Client: The target is an OmpA-like domain-containing protein from Flavobacteriaceae: MYFDFDRYNIRKDAAVELAKILVAMEEYPEIVINIESHTDQRGSEEYNEILSAKRAASTRSWLIENGIAVERLTAKGYGESQPLINCNEGDCSDDDHQLNRRSVFLVQE

The starting antibody Fv, numbered sequentially along each chain: VH: EVQLVESGPSLVKPSQTLSLTCSVTGDSITPGDWNWIRKFPGNKLEFMGYIFDGDITYYKPSLKSRISITRDTSKNQYFLQLNSVTAEDTATYYCARSVYFLEVNDQAMDYWGQGTSVTVSS VL: DIQMTQTTSSLSASLGDGITISCRASQDISNYLNWYQQKPDGTVKLLIYYASNLQSGVPSRFSGSGSGTDYSLTISNLEQEDIATYFCQQDSGLLYTFGGGTKLEIK

Predicted structure:
């Protein structure tokens, strides 16, 4: 799921993706999800670590407010350190930067 | 009912550290966002920073070199430290809780403390 | 930084009147705009969140509107208890900023 530049708010299209996660977690009540969130490579690393942490926290809050128990969710930001598309060595389009501004969901063992 | 109460000294000398406590009752401070705001003479409000999940903090850039926000979950309190104060730091200081509104995917500060007045003077 | 401007610093109105307080952002904030009331005794209350949503316990004579960069708080049927200073605040990013405030006095 994706975020706008310099924002951590849950977009309407992202809420549709989160609803699928919510349904899966309701169907399989033992699943624990690790939320990992990221920024594009613009701005400082320190700022981006905080922004990604806030994106992860917002994603987690959405699921909690929809009834998922807090212990079933973890949230962590990675800043700009794990890009899908590396923009440091070449020109990136706005679409390339968009692909990096994301939260991903990992099932915990 | 949720209540936030600021406490600390009302007078601080220039170059010293201002230390304030926010005591929270009626809610746990472990989840959510916990803010510090100040109001200058002349009625201007300034957001200073917040602490949130995992004790991660965000600070207004102009304050970043001088500010620290921490919390003690065993006492249900969070703290402001502002180093190297000057007369320009004279203000009323507020703590405030953010609440998440699912219907709009956003948050706002729904409970504020009543504020504590701090004067920085020799 | 996103600057929030309330061009009217002070208003005076009569009981039963309606008033509108304006707030302008220096860039699009996509409705991430809140309104707060500070009473003369210093107490602060959230009135409106996300530009137009009324907080629980706030009278329905308060309403918010706007989009993009231009936002308004409207108070109808003014009452004595509405004597306060009104602040807008944006939270479209990590850094929150406030308007300069509008003080309401009632004759």
């Amino acid at each position: 799921m994706y975020f706008d530049f310099d924002r951590y708010n849950i977009r309407k299209d992202a809420a549709v993706e989160l609803a699928k996660i919510l349904v899966a977690m309701e169907e399989y009540p033992e699943i624990v999800i690790n939320i990992e969130s990221h920024t594009d490579q613009r701005g400082s690393e320190e700022y981006n670590e905080i922004l990604s942490a806030k994106r992860a926290a917002s994603t987690r809050s959405w699921l909690i407010e929809n009834g998922i128990a807090v212990e079933r969710l973890t949230a962590k930001g990675y800043g700009e350190s794990q890009p899908l598309i590396n923009c440091n060595e070449g020109d990136c389009s706005d679409d390339d930067h968009q692909l990096n501004r994301r939260s991903v969901f990992l099932v915990q063992e | 009912e949720v209540q936030l109460v600021e406490s600390g000294p009302s007078l601080v000398k220039p170059s010293q550290t201002l230390s304030l406590t926010c005591s929270v009752t009626g809610d746990s401070i472990t989840p959510g966002d916990w803010n510090w705001i100040r109001k200058f003479p002349g009625n201007k409000l300034e957001f200073m920073g917040y602490i949130f999940d995992g004790d991660i903090t965000y600070y207004k850039p102009s304050l970043k070199s001088r500010i620290s926000i921490t919390r003690d979950t065993s006492k249900n309190q969070y703290f402001l430290q502002l180093n190297s104060v000057t007369a320009e730091d004279t203000a009323t200081y507020y703590c405030a809780r953010s609440v998440y509104f699912l219907e709009v995917n956003d948050q706002a500060m729904d409970y504020w403390g009543q504020g504590t007045s701090v004067t920085v003077s020799s | 930084d996103i600057q929030m401007t309330q061009t009217t610093s002070s208003l005076s109105a009569s009981l039963g009147d309606g008033i509108t307080i304006s707030c302008r952002a220096s860039q699009d904030i996509s409705n991430y705009l809140n309104w707060y009331q500070q009473k003369p005794d210093g107490t602060v209350k959230l009135l409106i969140y996300y530009a137009s949503n009324l907080q629980s316990g706030v009278p329905s004579r308060f309403s918010g509107s706007g989009s993009g960069t231009d936002y308004s708080l409207t108070i109808s049927n003014l009452e004595q208890e509405d004597i306060a200073t009104y602040f807008c605040q944006q939270d479209s990013g990590l850094l929150y900023t406030f308007g300069g405030g509008t003080k309401l006095e009632i004759k």

Consultant: Every structure and effect on binding here is a computational prediction, not a measurement.

Client: What comes of three VH changes: Y to F at positions 58 and 100, and Q to Y at position 107?

Consultant: Predicted binding is stronger, so this mutant becomes the reference. In CDR-H3, Q107 only grazes the target, whereas Y107 packs against target Y8 and K54 and hydrogen-bonds to S58. VH F58 still touches target Y47 and I50, while VH F100 keeps target S61 and W62 but loses E65. The new ring at 107 plausibly drives the gain, though it is not isolated.

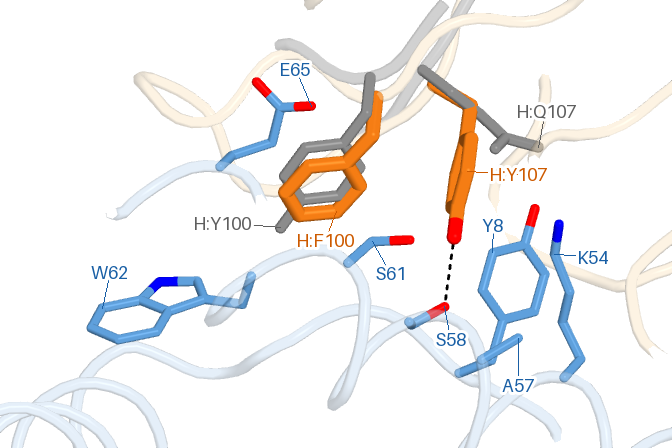
VH Y to F at position 100 and Q to Y at 107 near target Y8, K54, S58 and W62, with old side chains gray, new ones orange and target residues blue. These views use one predicted model apiece and draw its polar contacts as dashes; the discussion ignores those that don't recur across predictions.

Client: And VH D to M at position 33 with F to L at position 52?

Consultant: Predicted binding is far weaker, with no reliable pose. In the reference, D33 in CDR-H1 forms a salt bridge with target K54, and F52 in CDR-H2 lies against the helix at target I50, A53, K54 and A57. Losing the charge, the ring or both could explain it.

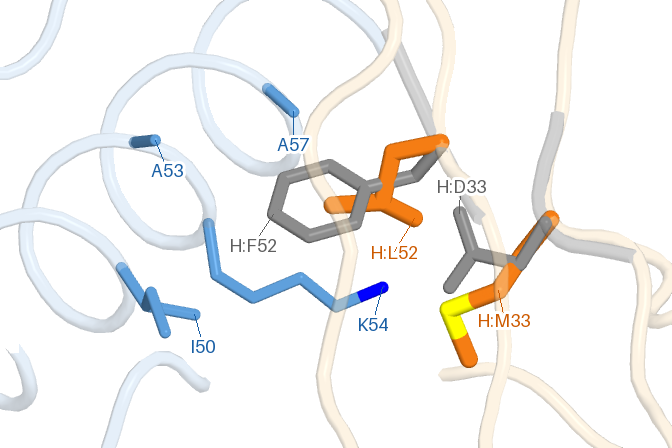
VH F to L at position 52 and D to M at 33, overlaid on the reference pose by target I50, A53, K54 and A57.

Client: What about VH F to N at position 52 and Y to A at 107, with VL Y to H at 32 and Y to R at 96?

Consultant: These are predicted to impair binding severely, leaving the pose uncertain. Both VH rings that flank target K54 disappear. So do VL Y32, which packs on target R7 and N9, and VL Y96, which hydrogen-bonds to target Y8. The blame cannot be divided.

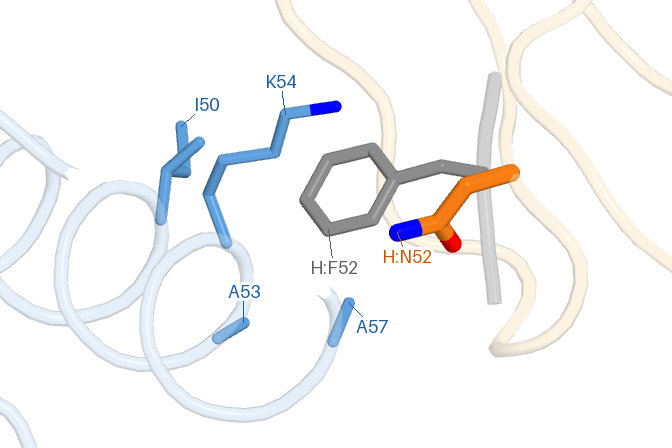
VH F to N at position 52, overlaid on the reference pose by target I50, A53, K54 and A57.

Client: Suppose VH takes Y to R at position 50, F to W at 52, I to T at 56 and F to I at 100?

Consultant: Predicted binding is much weaker, and no dependable pose emerges. R50 may put positive charge near target K54, and W52 may be too bulky. T56 offers less nonpolar surface to target I50 and A53, and I100 removes the ring beside target W62.

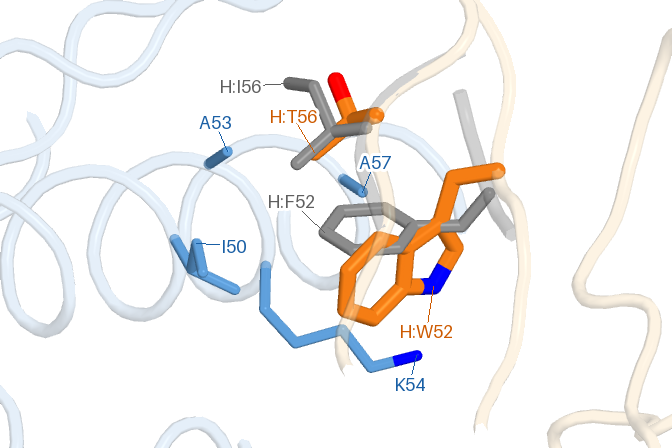
VH F to W at position 52 and I to T at 56, overlaid on the reference pose by target I50, A53, K54 and A57.

Client: How about VH N to G at position 105 and VL I to F at position 29?

Consultant: The pair is predicted to improve binding and is carried forward. VH N105 packs on target I10 and hydrogen-bonds to W62; G105 instead forms a backbone-to-backbone hydrogen bond with I10. VH F100 gains target I10 and S58, suggesting that glycine lets CDR-H3 settle closer. VL residue 29 only brushes target R7 either way, and VL D28 and S30 lose their hydrogen bonds to it.

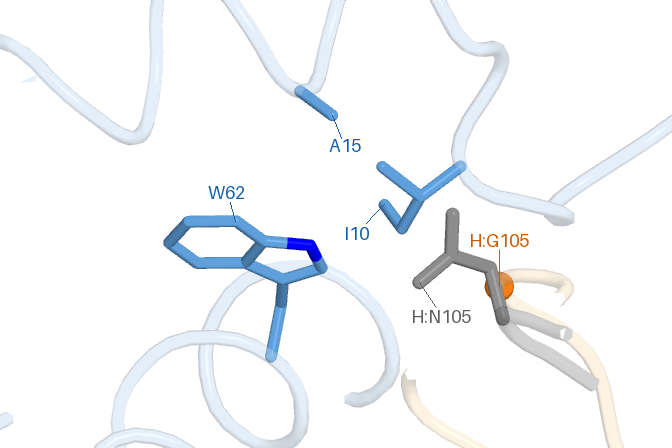
VH N to G at position 105 near target I10, A15 and W62.

Client: What follows from VH Y to G at position 50 and Y to R at 107, plus VL F to Y at 29 and Y to I at 32?

Consultant: Predicted binding is drastically weaker, without a trustworthy pose. VH Y50 and VL F29 hardly meet the target, so the likelier culprits are R107, a positive charge near target K54, and I32, which cannot make tyrosine's hydrogen bond to target N9.

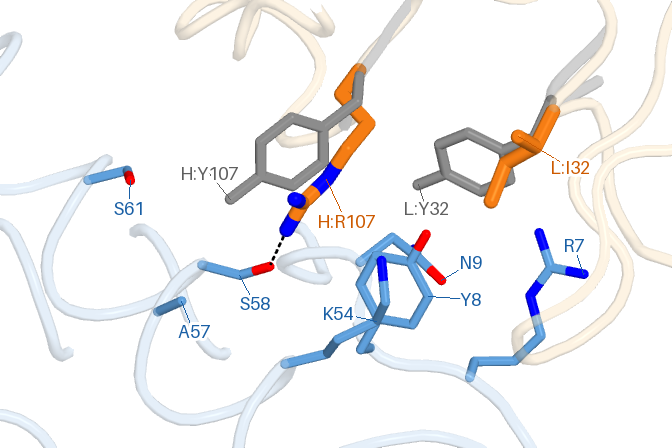
VH Y to R at position 107 and VL Y to I at 32 near target R7, Y8, N9 and K54.

Client: And VH T to M at position 57 and Y to T at 107, with VL G to D at 93?

Consultant: This mutant is predicted to impair binding greatly. VH T107 hydrogen-bonds to target Y8 but gives up the ring's packing on Y8, K54 and S58, probably the main cost. VH residue 57 stays marginal, and VL D93 brings negative charge near target D6.

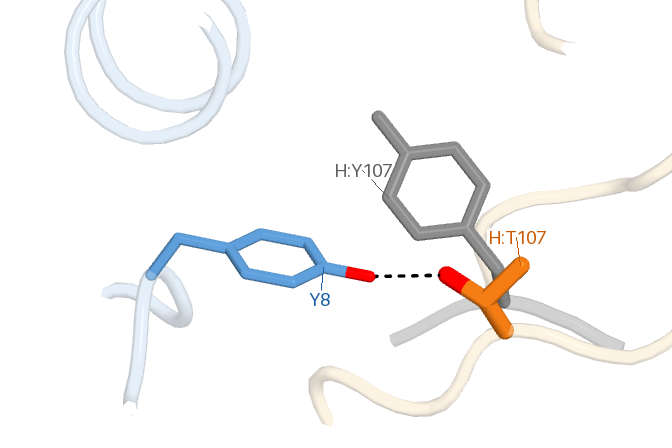
VH Y to T at position 107 near target Y8, with the reference overlaid on the new pose.

Client: What of VH L to P at position 102 and G to D at position 105?

Consultant: Predicted binding is far weaker. P102 keeps target W62 and E65 but loses N66. D105 packs on target I10 without the backbone hydrogen bond, and VH F100 loses target I10 and S58. Both changes restrict the backbone, which may reshape CDR-H3.

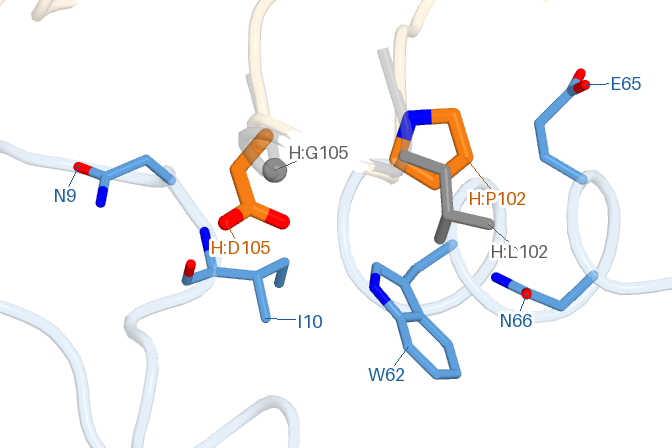
VH L to P at position 102 and G to D at 105 near target I10, W62, E65 and N66.

Client: How does it go with VH I to F at position 29 and D to G at 106, plus VL D to N at 91 and G to N at 93?

Consultant: Predicted binding is stronger, making this the reference. In CDR-L3, residues 91 and 93 go from glancing contacts to backbone hydrogen bonds with target Y8, and N93 also packs on and hydrogen-bonds to target D6. Neutral amides seem to suit this loop, apparently outweighing the lost salt bridge between VH D106 and target R7. VH residue 29 makes no lasting contact before or after.

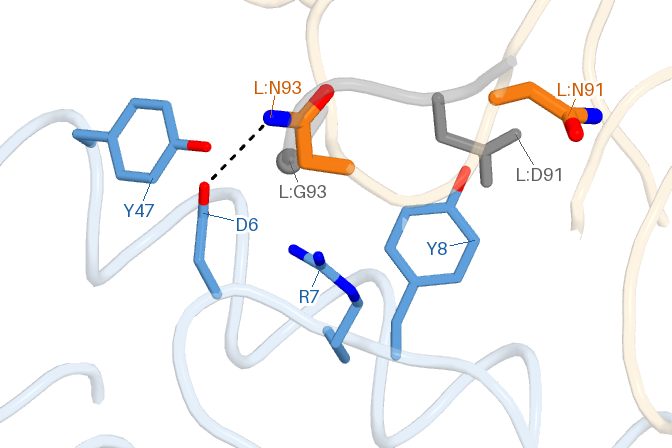
VL G to N at position 93 and D to N at 91 near target D6, R7 and Y8.

Client: What about VH L to P at position 102 and G to L at 105, with VL N to G at 93?

Consultant: Together they are predicted to impair binding. VH L105 keeps the backbone bond to target I10 and adds packing on I10, K12 and A15. But VH P102 loses target W62 and N66, and VL G93 loses target D6, which presumably costs more.

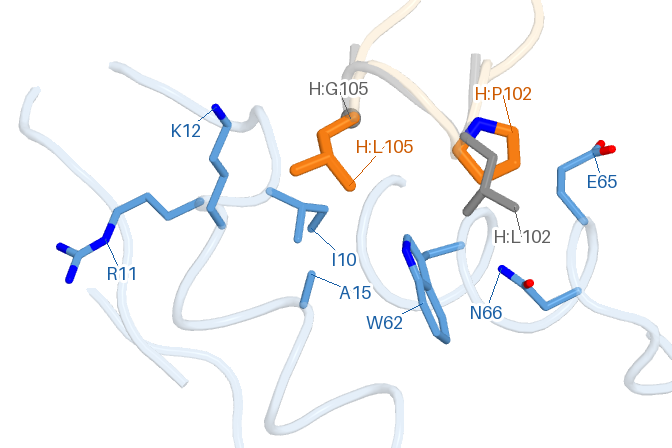
VH G to L at position 105 and L to P at 102 near target I10, K12, A15, W62 and N66.

Client: And VH F to Y at position 52, with VL S to E at positions 30 and 92?

Consultant: Predicted binding is weaker. VL E30 and E92 gain salt bridges to target R11 and R7, respectively, while VH Y52 trades packing on target I50 for hydrogen bonds to the helix backbone. VL Y32 loses its hydrogen bond to target N9. The contacts do not clearly explain the decline, though exposed salt bridges often add little.

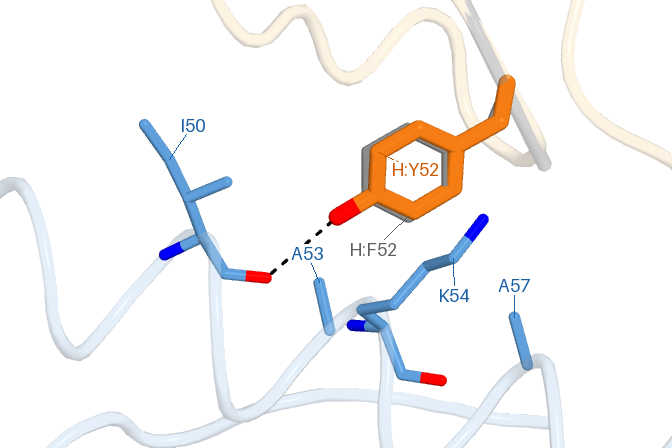
VH F to Y at position 52 near target I50, A53, K54 and A57.

Client: Suppose VH takes P to I at position 31 and F to N at 52, and VL takes S to K at 30 and Y to R at 32?

Consultant: That is predicted to impair binding heavily, with no credible pose. VH P31 is peripheral, but N52 removes the ring from the target helix. In CDR-L1, K30 and R32 displace serine and the tyrosine holding target N9, and may repel target R7.

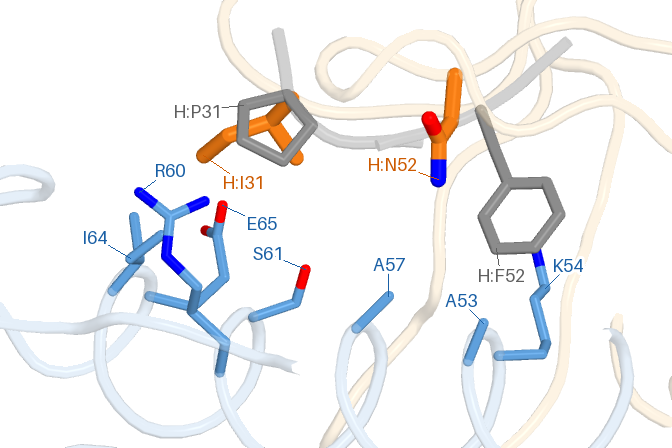
VH F to N at position 52 and P to I at 31, overlaid on the reference pose by target A53, K54, A57 and R60.

Client: What happens with VH F to L at position 58, and VL S to N at 92 and L to S at 94?

Consultant: Predicted binding is much weaker. VL L94 nestles among target Y8, Y47, I50, L51 and K54, whereas small, polar S94 only skims Y8 and Y47. VH L58 also loses target Y47, while VL N92 keeps target R7. Stripping this hydrophobic patch is the likely cause.

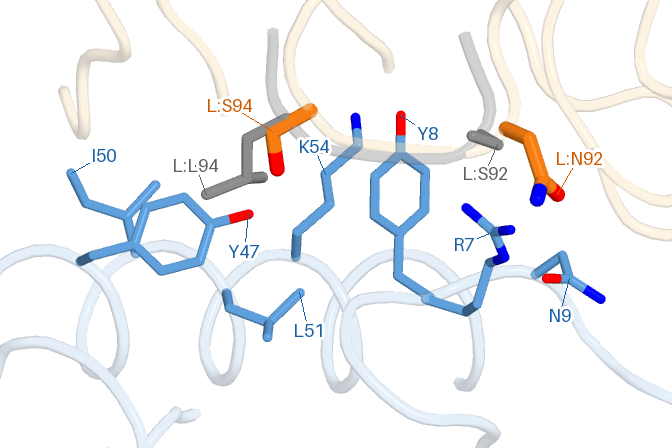
VL L to S at position 94 and S to N at 92 near target R7, Y8, Y47, I50 and L51.

Client: How about VH F to E at position 52, D to S at 53 and L to E at 102, with VL F to S at 29?

Consultant: Predicted binding is far weaker, and the pose is unresolved. VH E52 puts charge on a largely nonpolar patch, and VH E102 may repel target E65. The other two positions offer only packing on target A57 and a slight touch on R7.

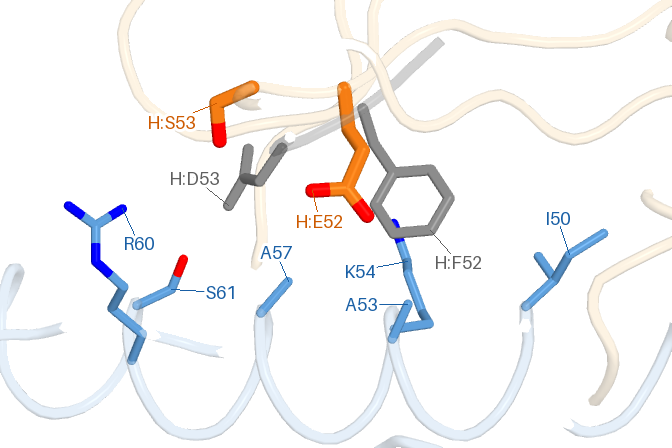
VH F to E at position 52 and D to S at 53, overlaid on the reference pose by target I50, A53, K54 and A57.

Client: And VH D to W at position 53 and Y to V at 107, with VL S to Y at 92?

Consultant: These are predicted to impair binding sharply. VH W53 reaches target R60 and A75, and VL Y92 adds target F5 and D6. Yet VH V107 only grazes target Y8, losing K54 and S58. Gains at the rim apparently cannot replace that central ring.

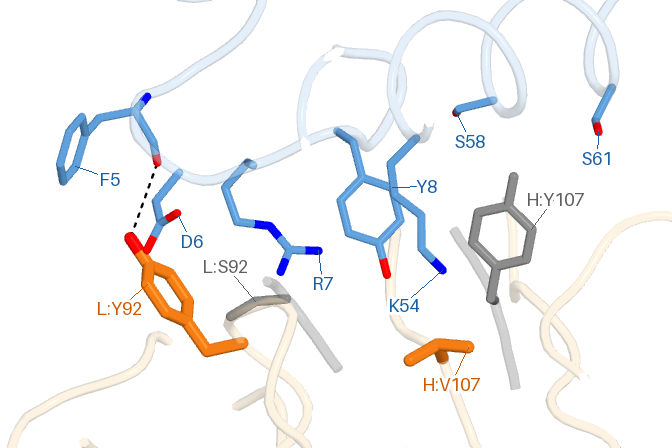
VH Y to V at position 107 and VL S to Y at 92 near target F5, D6, Y8, K54 and S58.

Client: Which design comes out best?

Consultant: The current reference, which combines the three accepted sets of changes. Its predicted binding is far stronger than the start's, with a confidently modelled interface: VH: EVQLVESGPSLVKPSQTLSLTCSVTGDSFTPGDWNWIRKFPGNKLEFMGYIFDGDITFYKPSLKSRISITRDTSKNQYFLQLNSVTAEDTATYYCARSVFFLEVGGYAMDYWGQGTSVTVSS VL: DIQMTQTTSSLSASLGDGITISCRASQDFSNYLNWYQQKPDGTVKLLIYYASNLQSGVPSRFSGSGSGTDYSLTISNLEQEDIATYFCQQNSNLLYTFGGGTKLEIK

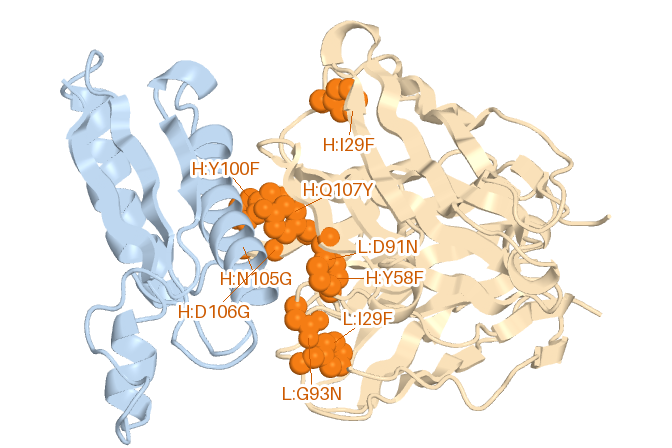
The final complex, with the target pale blue, the binder pale orange and side chains that differ from the start as orange spheres.

Client: So what does this target want?

Consultant: The predictions favor nonpolar packing along its helices: VH F52 on target I50 to A57, VH Y107 against target Y8, K54 and S58, VH F100 and L102 around target W62, and VL L94 with VH F58 at target Y47 and I50. Acidic VH D33 pairs with target K54. The target's D6 to I10 loop favors hydrogen bonds, from VL Y32, N91 and N93 and the backbone of VH G105.

They disfavor replacing VH F52 or Y107, shrinking VL L94, putting proline at VH 102, and adding charge at nonpolar contacts. Since every mutant carries several changes, each preference remains an inference.